Target, a bacterial YwbE family protein: MAGEYRNELRPGMRVAIVRKQDQRSGTLTVGTIDRLLTSKPYHSRGIKVRLEDGKVGRVRQIDPGAEG

Starting nanobody: QVQLQESGGGLVQAGGSLRLSCAASGNTSSIIVMGWYRQAPGKERELVASIWDDGGITYADSVKGRFTISRDNAKNTVYLQMNSLKPEDTAVYYCAALTEELAEADDGGEDEYYYWGQGTQVTVSS

In silico complex, binder last:
């Protein structure tokens, strides 16, 4: 699963996150990383980030719908 | 814990200005970003502006050039200067804060990632 390791992620990357309110549904929110919020190198549910639009969640996909 | 109290909302004609204030109290030394969100009826809250502890600032595209976020030197109060107001700016404006503890949390049952104020109504008449 993409987004479990902090070193995969940088500000400016396009990602899909699961917001806390969507954890049960698994609904994804696409946006651009503003900042990484956790300092931990690994999290099994994804690294917590803040998007440029202020939404917060854990990364599930990196660069969805673009060159893989 | 952090408590946030907004002030400065009201009714203003289009083209006018308002200045919102948000005073933080409690464990304010752990705050890493403060900002303003707004929510119009039937819409999700949206980011308006934020200011990070390192001075970084973000604005929503819809308010760039019209709104200015700033912080008191003591860093317990943030302001939103809103100029050239439009009817579409009508919303409840909420102050929000994120602490280092919430940023680092492993999902310990928190309902949201931000602390929120009670909100202040801004109404812009045409």
């Amino acid at each position: 699963m993409a987004g479990e390791y902090r070193n995969e992620l940088r500000p400016g990357m396009r990602v899909a996150i699961v917001r806390k309110q969507d954890q049960r549904s698994g609904t994804l929110t696409v946006g651009t990383i503003d900042r990484l919020l956790t300092s931990k190198p690994y999290h099994s549910r994804g690294i917590k980030v803040r998007l440029e639009d202020g939404k917060v969640g854990r990364v599930r996909q990196i660069d969805p719908g673009a060159e893989g | 814990q952090v408590q946030l109290q907004e002030s400065g909302g009201g009714l203003v004609q289009a083209g006018g200005s308002l200045r919102l204030s948000c005073a933080a109290s409690g464990n304010t030394s752990s705050i890493i970003v403060m900002g303003w969100y707004r929510q119009a009826p039937g819409k999700e809250r949206e980011l308006v502006a934020s200011i990070w502890d390192d001075g970084g600032i973000t604005y929503a595209d819809s308010v760039k050039g019209r709104f200015t976020i700033s912080r008191d030197n003591a860093k317990n109060t943030v302001y939103l200067q809103m100029n050239s107001l439009k009817p579409e700016d009508t919303a409840v404006y909420y102050c929000a804060a994120l602490t280092e503890e919430l940023a680092e949390a492993d999902d310990g049952g928190e309902d949201e990632y931000y602390y929120w104020g009670q909100g202040t109504q801004v109404t812009v008449s045409s």

The site combined basic target residues (Lys20, Arg35, Arg45, Lys48, Arg50, Arg58) with hydrophobic Leu37 and Val56. The nanobody reached it through CDR3, CDR2 and part of its framework. Both chains are numbered sequentially, without an antibody numbering scheme. All structures and effects were computed, not measured in experiments. Each candidate was made by editing the template, the best nanobody so far, and was compared with it.

The first candidate, p.Leu98Ile + p.Ala105Ser + p.Tyr113Asp in CDR3, was expected to enhance affinity. Ile98 only grazed target Leu37, where leucine had packed. Ser105 kept a backbone hydrogen bond to target Arg58 but lost one to Lys48. Asp113 retained tyrosine's packing on target Val56, though not on Lys20 or Lys48. An acid may suit these basic surroundings, but the thinner contacts did not explain the gain, and no single edit could be credited. All three entered the template.

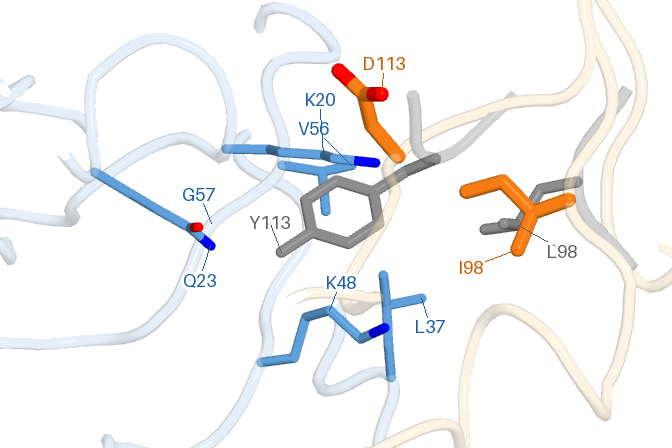
The edits p.Tyr113Asp and p.Leu98Ile near target Lys20, Leu37, Lys48 and Val56, with old side chains gray, new ones orange and target residues blue. Each close-up shows one of several predicted models, with close polar atoms joined by dashes; the discussion ignores those that don't recur across predictions.

With p.Val33Ser + p.Ile98Leu + p.Asp113Tyr, predicted affinity fell sharply. No reliable complex emerged. Two edits restored starting residues, while the other made CDR1's Val33, which had brushed target Arg50, polar. Their effects could not be separated.

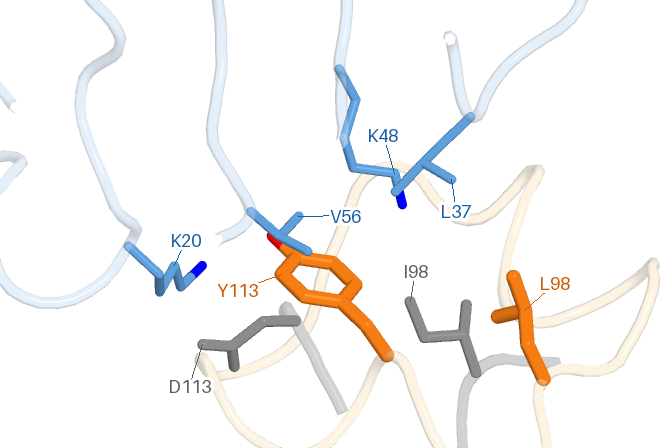
The edits p.Asp113Tyr and p.Ile98Leu near target Lys20, Leu37, Lys48 and Val56.

The CDR3 edit p.Gly108Asn increased predicted affinity and was carried forward. Glycine had lightly touched target Arg45, and asparagine was similarly marginal against Gln23. The contacts offered little explanation, although replacing glycine may have steadied the loop.

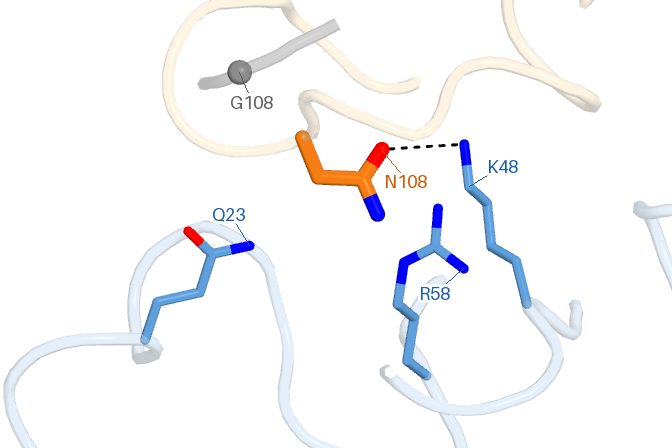
The edit p.Gly108Asn near target Gln23, Lys48 and Arg58, with the old binder laid onto the new pose.

Next, p.Ile98Val was expected to reduce affinity greatly. Ile98 had just reached target Leu37 and Val56, and with valine the complex could not be modelled reliably. Leucine and isoleucine had both supported a pose, so valine may have been too short for this hydrophobic patch.

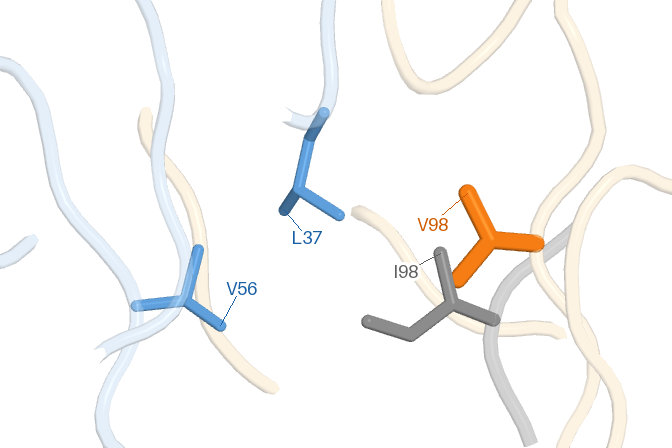
The edit p.Ile98Val beside target Leu37 and Val56.

In CDR2, p.Trp52Thr caused a large decrease in predicted affinity. Tryptophan had lain against target Arg35, Leu37 and Arg50, its broad ring well suited to both leucine and the flat ends of arginines. Threonine probably could not cover that surface, and no dependable pose remained.

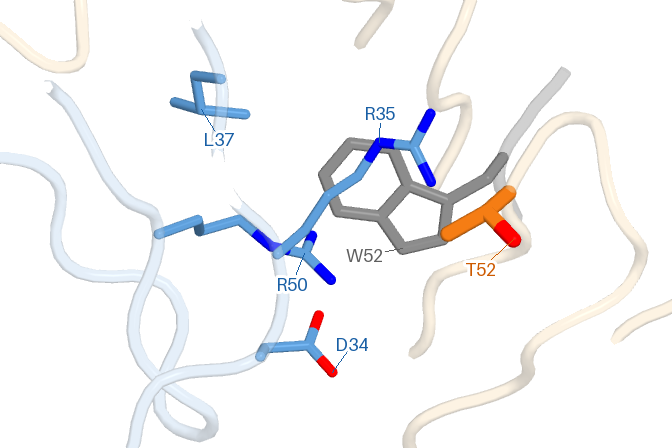
The edit p.Trp52Thr among target Asp34, Arg35, Leu37 and Arg50.

Predicted affinity for p.Glu110Tyr, in CDR3, was much lower. Both side chains only skimmed target Lys20, so direct contacts did not explain it. Removing a negative charge near a basic surface was a possible cause.

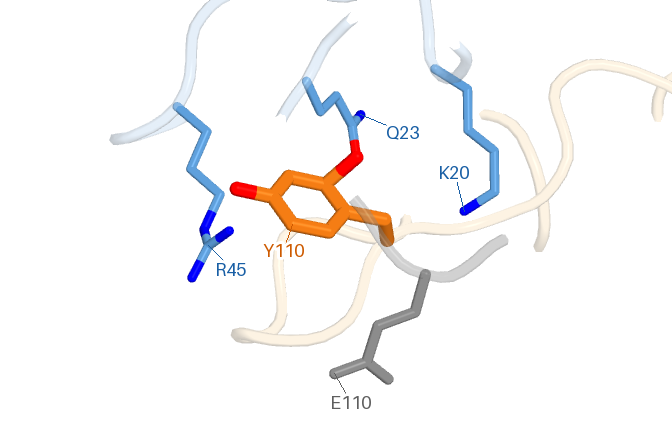
The edit p.Glu110Tyr near target Lys20, Gln23 and Arg45, with the old binder laid onto the new pose.

The candidate p.Asp54Lys + p.Ala103Ile + p.Gly109Pro was expected to reduce affinity substantially. It gave no trustworthy pose. CDR2's Asp54 had formed a salt bridge with target Arg35, which lysine would tend to repel. In CDR3, Ala103 had packed on target Leu37 and hydrogen-bonded through its backbone to Lys48, while Gly109 had grazed target Lys20 and Gln23. This candidate alone could not assign the blame.

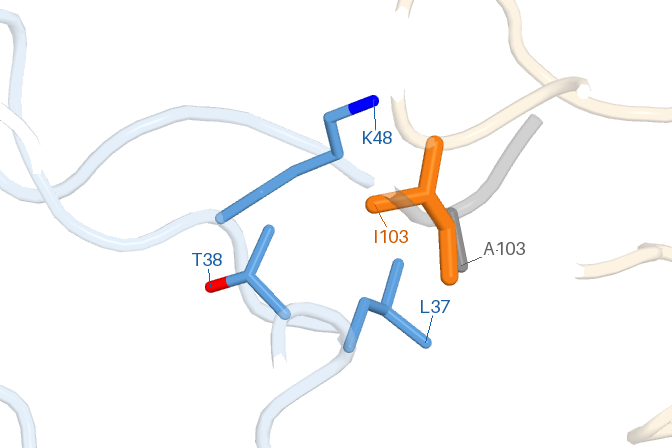
The edit p.Ala103Ile near target Leu37, Thr38 and Lys48, with the variant laid onto the earlier pose.

The edit p.Asn108Asp left predicted affinity essentially unchanged, and the template kept asparagine. Aspartate replaced a faint contact with target Gln23 by a salt bridge to Arg45. An exposed ion pair may gain little over each partner's interactions with water.

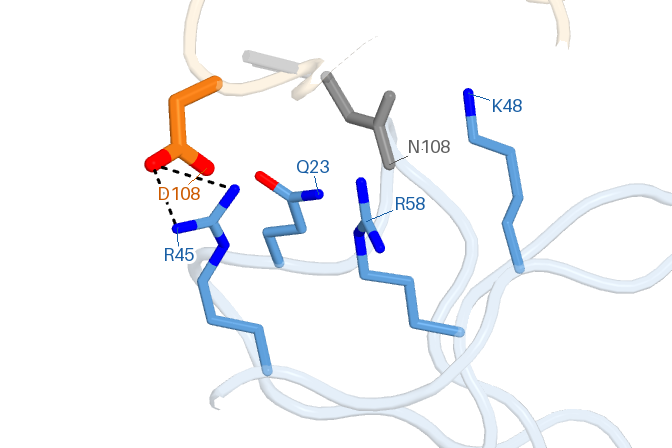
The edit p.Asn108Asp near target Gln23, Arg45, Lys48 and Arg58.

On its own, p.Gly109Pro was expected to enhance affinity, and it joined the template. Proline merely brushed target Lys20 and Gln21, but contacts shifted elsewhere. Nanobody Trp52 gained packing and a hydrogen bond with target Asp34, and nanobody Asp107 gained a salt bridge with target Arg45, while nanobody Asp111 lost its backbone bond to target Lys20. Proline may have stiffened CDR3 in a favorable shape. The earlier triple edit's loss therefore probably involved position 54, 103 or both.

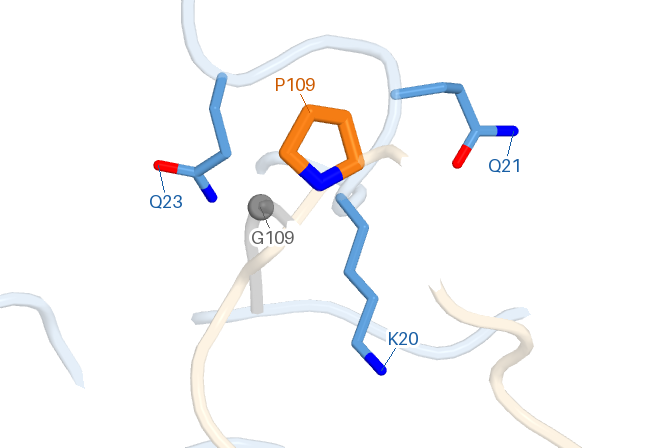
The edit p.Gly109Pro near target Lys20, Gln21 and Gln23.

For p.Tyr114Pro, predicted affinity dropped steeply. This CDR3 tyrosine had packed on target Val56 and hydrogen-bonded to the backbone of Gly54. Proline lacks its reach and hydroxyl and also constrains the backbone, which may explain why no reliable pose was found.

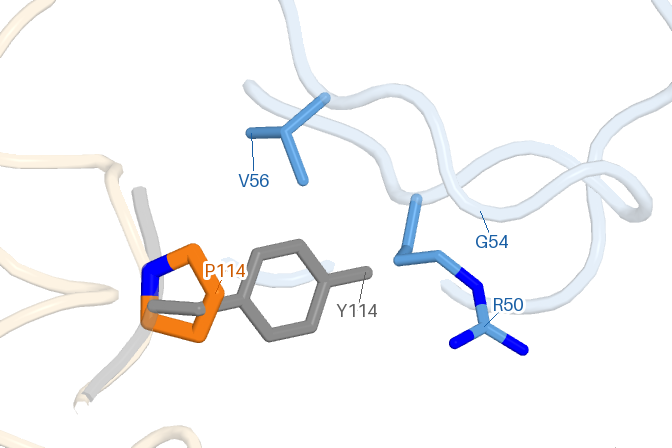
The edit p.Tyr114Pro near target Arg50, Gly54 and Val56, with the variant laid onto the earlier pose.

Combining p.Trp52Thr + p.Asn108Gly + p.Pro109Gly lowered predicted affinity greatly. The model could not place this nanobody with confidence. It lacked the tryptophan that covered target Asp34, Arg35, Leu37 and Arg50, and regained two flexible glycines near target Lys20. Earlier single edits suggested that each change could have contributed.

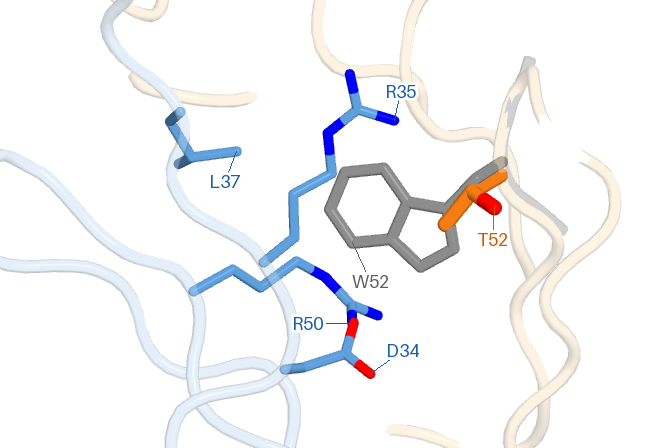
The edit p.Trp52Thr against target Asp34, Arg35, Leu37 and Arg50.

The CDR1 edit p.Ile32Leu had no appreciable effect on predicted affinity and was not retained. Isoleucine had been at the fringe of target Leu37, and leucine made no consistent contact, suggesting that this touch mattered little.

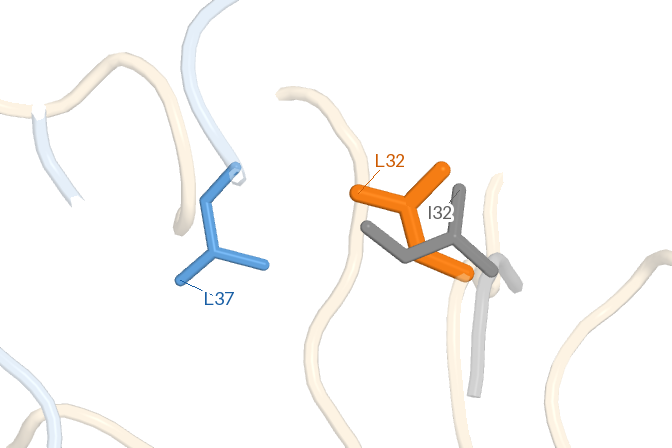
The edit p.Ile32Leu near target Leu37.

A candidate carrying p.Asp107Pro was expected to have far lower affinity. Asp107 in CDR3 had formed salt bridges with target Arg45 and Arg58 and packed against Gln23 and Arg58. Proline left the pose unresolved, plausibly by removing that charge, distorting the loop or both.

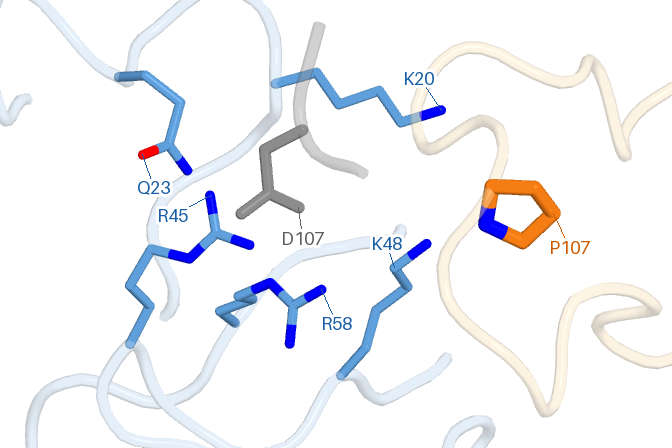
The edit p.Asp107Pro near target Gln23, Arg45 and Arg58, with the variant laid onto the earlier pose.

With p.Tyr114Leu, predicted affinity decreased considerably. Leucine still packed on target Val56 but lost the hydrogen bond to Gly54. Nanobody Trp52 also lost target Asp34, and nanobody Ala103 lost its bond to target Lys48. New contacts, including those of nanobody Glu104 with target Lys40 and His43, did not compensate. Together with the proline result, this suggested that position 114 needed tyrosine's ring, hydroxyl or both.

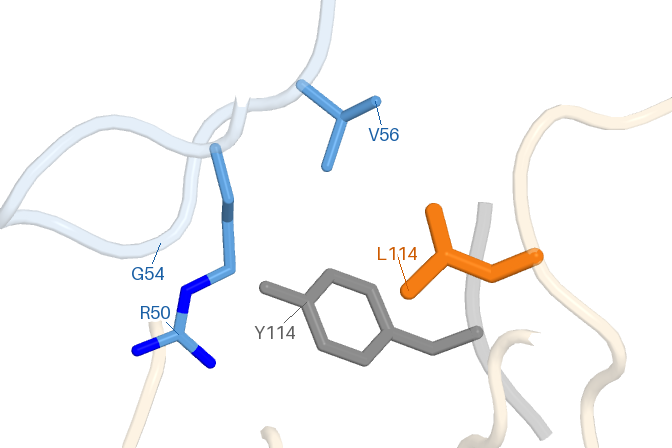
The edit p.Tyr114Leu near target Arg50, Gly54 and Val56.

Together, p.Ser50Pro + p.Asp54Gln + p.Asp113Ile were expected to reduce affinity markedly. No credible complex was obtained. CDR2's Ser50 had hydrogen-bonded to target Arg50, Asp54 had paired with target Arg35, and Asp113 by now formed a salt bridge with target Lys20. Every edit removed a polar partner for a basic residue, but their individual costs were unknown.

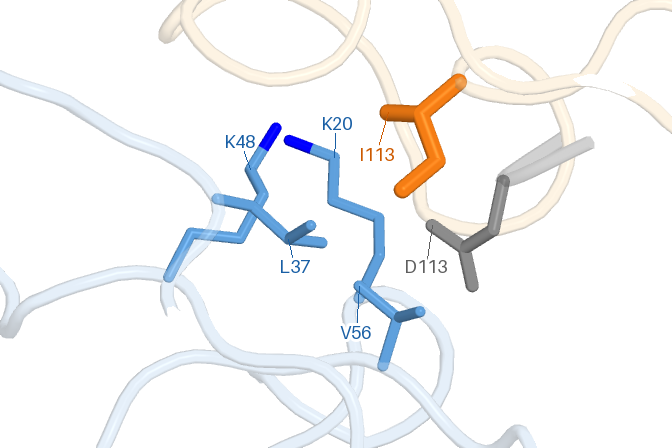
The edit p.Asp113Ile near target Lys20, Leu37, Lys48 and Val56.

The CDR3 edit p.Asp111Tyr produced a large fall in predicted affinity. Aspartate had only grazed target Lys20. Tyrosine gained a backbone hydrogen bond to that lysine, but nanobody Asp113 stopped packing against it. The new bond may not have offset this shift and the lost charge.

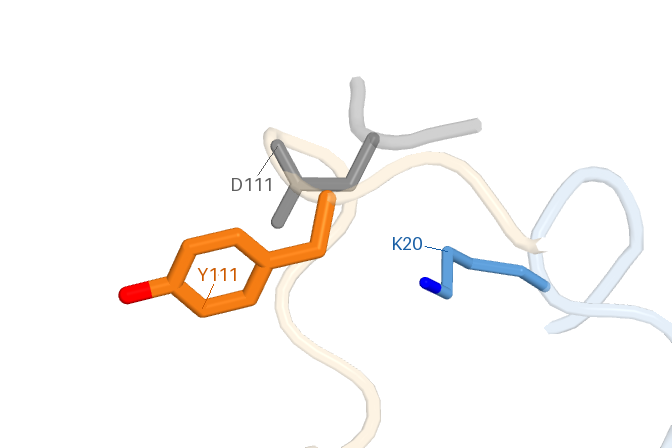
The edit p.Asp111Tyr beside target Lys20.

At the same position, p.Asp111Arg was expected to reduce affinity strongly. Arginine made only glancing contact with target Lys20, and nanobody Glu112 lost its backbone bond to that residue. Both replacements removed an acid and added bulk, so either property might have disturbed the loop's fit.

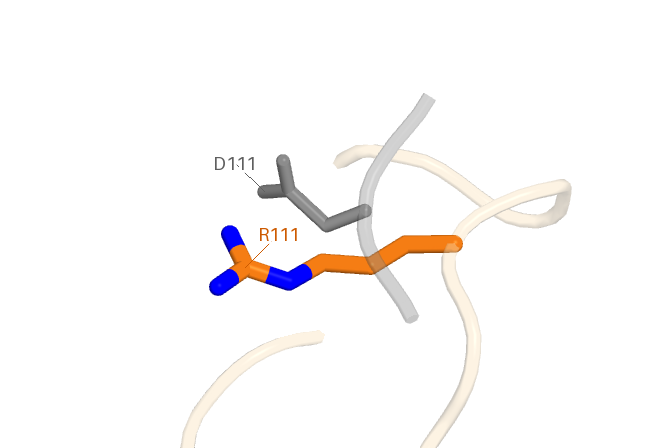
The edit p.Asp111Arg, with the old binder laid onto the new pose and no target residue close enough to draw.

For p.Thr58Ile + p.Ala103Pro + p.Asp111His, predicted affinity was far below the template's. The pose could not be established. Isoleucine lacked the hydroxyl with which CDR2's Thr58 could bond to target Asp34. Proline lacked a backbone NH and might have disrupted position 103's contacts with target Lys48 and Leu37, while histidine removed the acid near target Lys20. Any of these could have contributed.

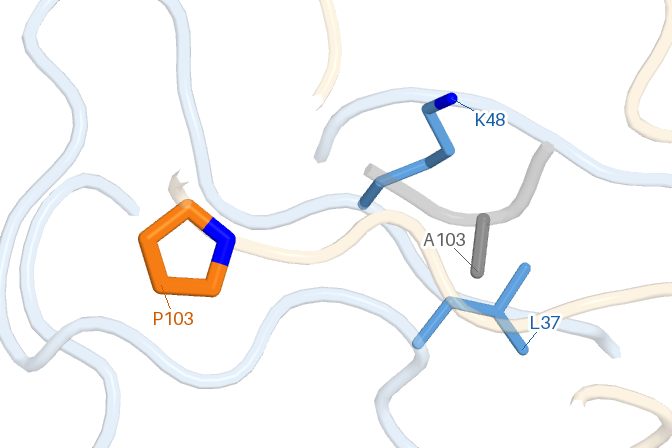
The edit p.Ala103Pro near target Leu37 and Lys48, with the variant laid onto the earlier pose.

The best design carried p.Leu98Ile + p.Ala105Ser + p.Gly108Asn + p.Gly109Pro + p.Tyr113Asp. Its predicted affinity was far above that of the starting nanobody, and its interface was modelled with confidence.

Final nanobody: QVQLQESGGGLVQAGGSLRLSCAASGNTSSIIVMGWYRQAPGKERELVASIWDDGGITYADSVKGRFTISRDNAKNTVYLQMNSLKPEDTAVYYCAAITEELAESDDNPEDEDYYWGQGTQVTVSS

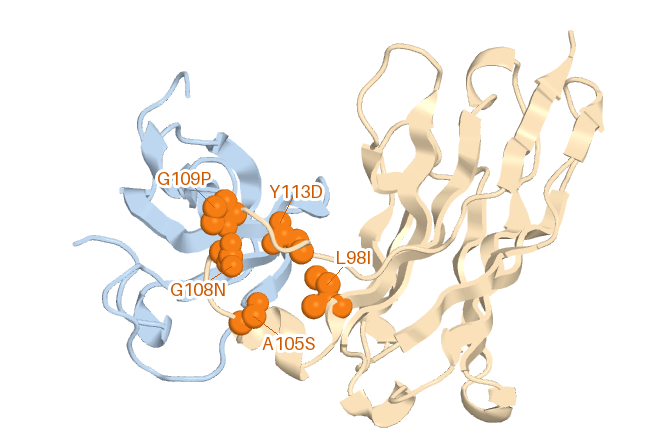
The final complex, with the target pale blue, the binder pale orange and side chains that differ from the start as orange spheres.

The predictions favored a nanobody that met this target with aromatic anchors and an acidic CDR3. Single edits supported Trp52 over target Asp34, Arg35, Leu37 and Arg50, Tyr114 against target Gly54 and Val56, Ile98 beside target Leu37, and Asp107 between target Arg45 and Arg58. They also supported keeping the acids Glu110 and Asp111, and replacing the loop glycines with asparagine or aspartate at 108 and proline at 109.

Other nanobody positions had modelled contacts but were never tested alone. Asp54 and Asp113 paired with target Arg35 and Lys20, and the hydroxyl-bearing Ser50 and Thr58 bonded to target Arg50 and Asp34. Residues 102 to 105 held target Lys48 and Ser39 through hydrogen bonds, while framework Tyr37 and Leu47 lay against target Gly54.

The predictions disfavored shrinking the side chains at 52, 98 or 114, placing proline at 107 or 114, and trading the CDR3 acids for bulky neutral or positive residues. An added hydrogen bond or salt bridge did not by itself ensure higher predicted affinity.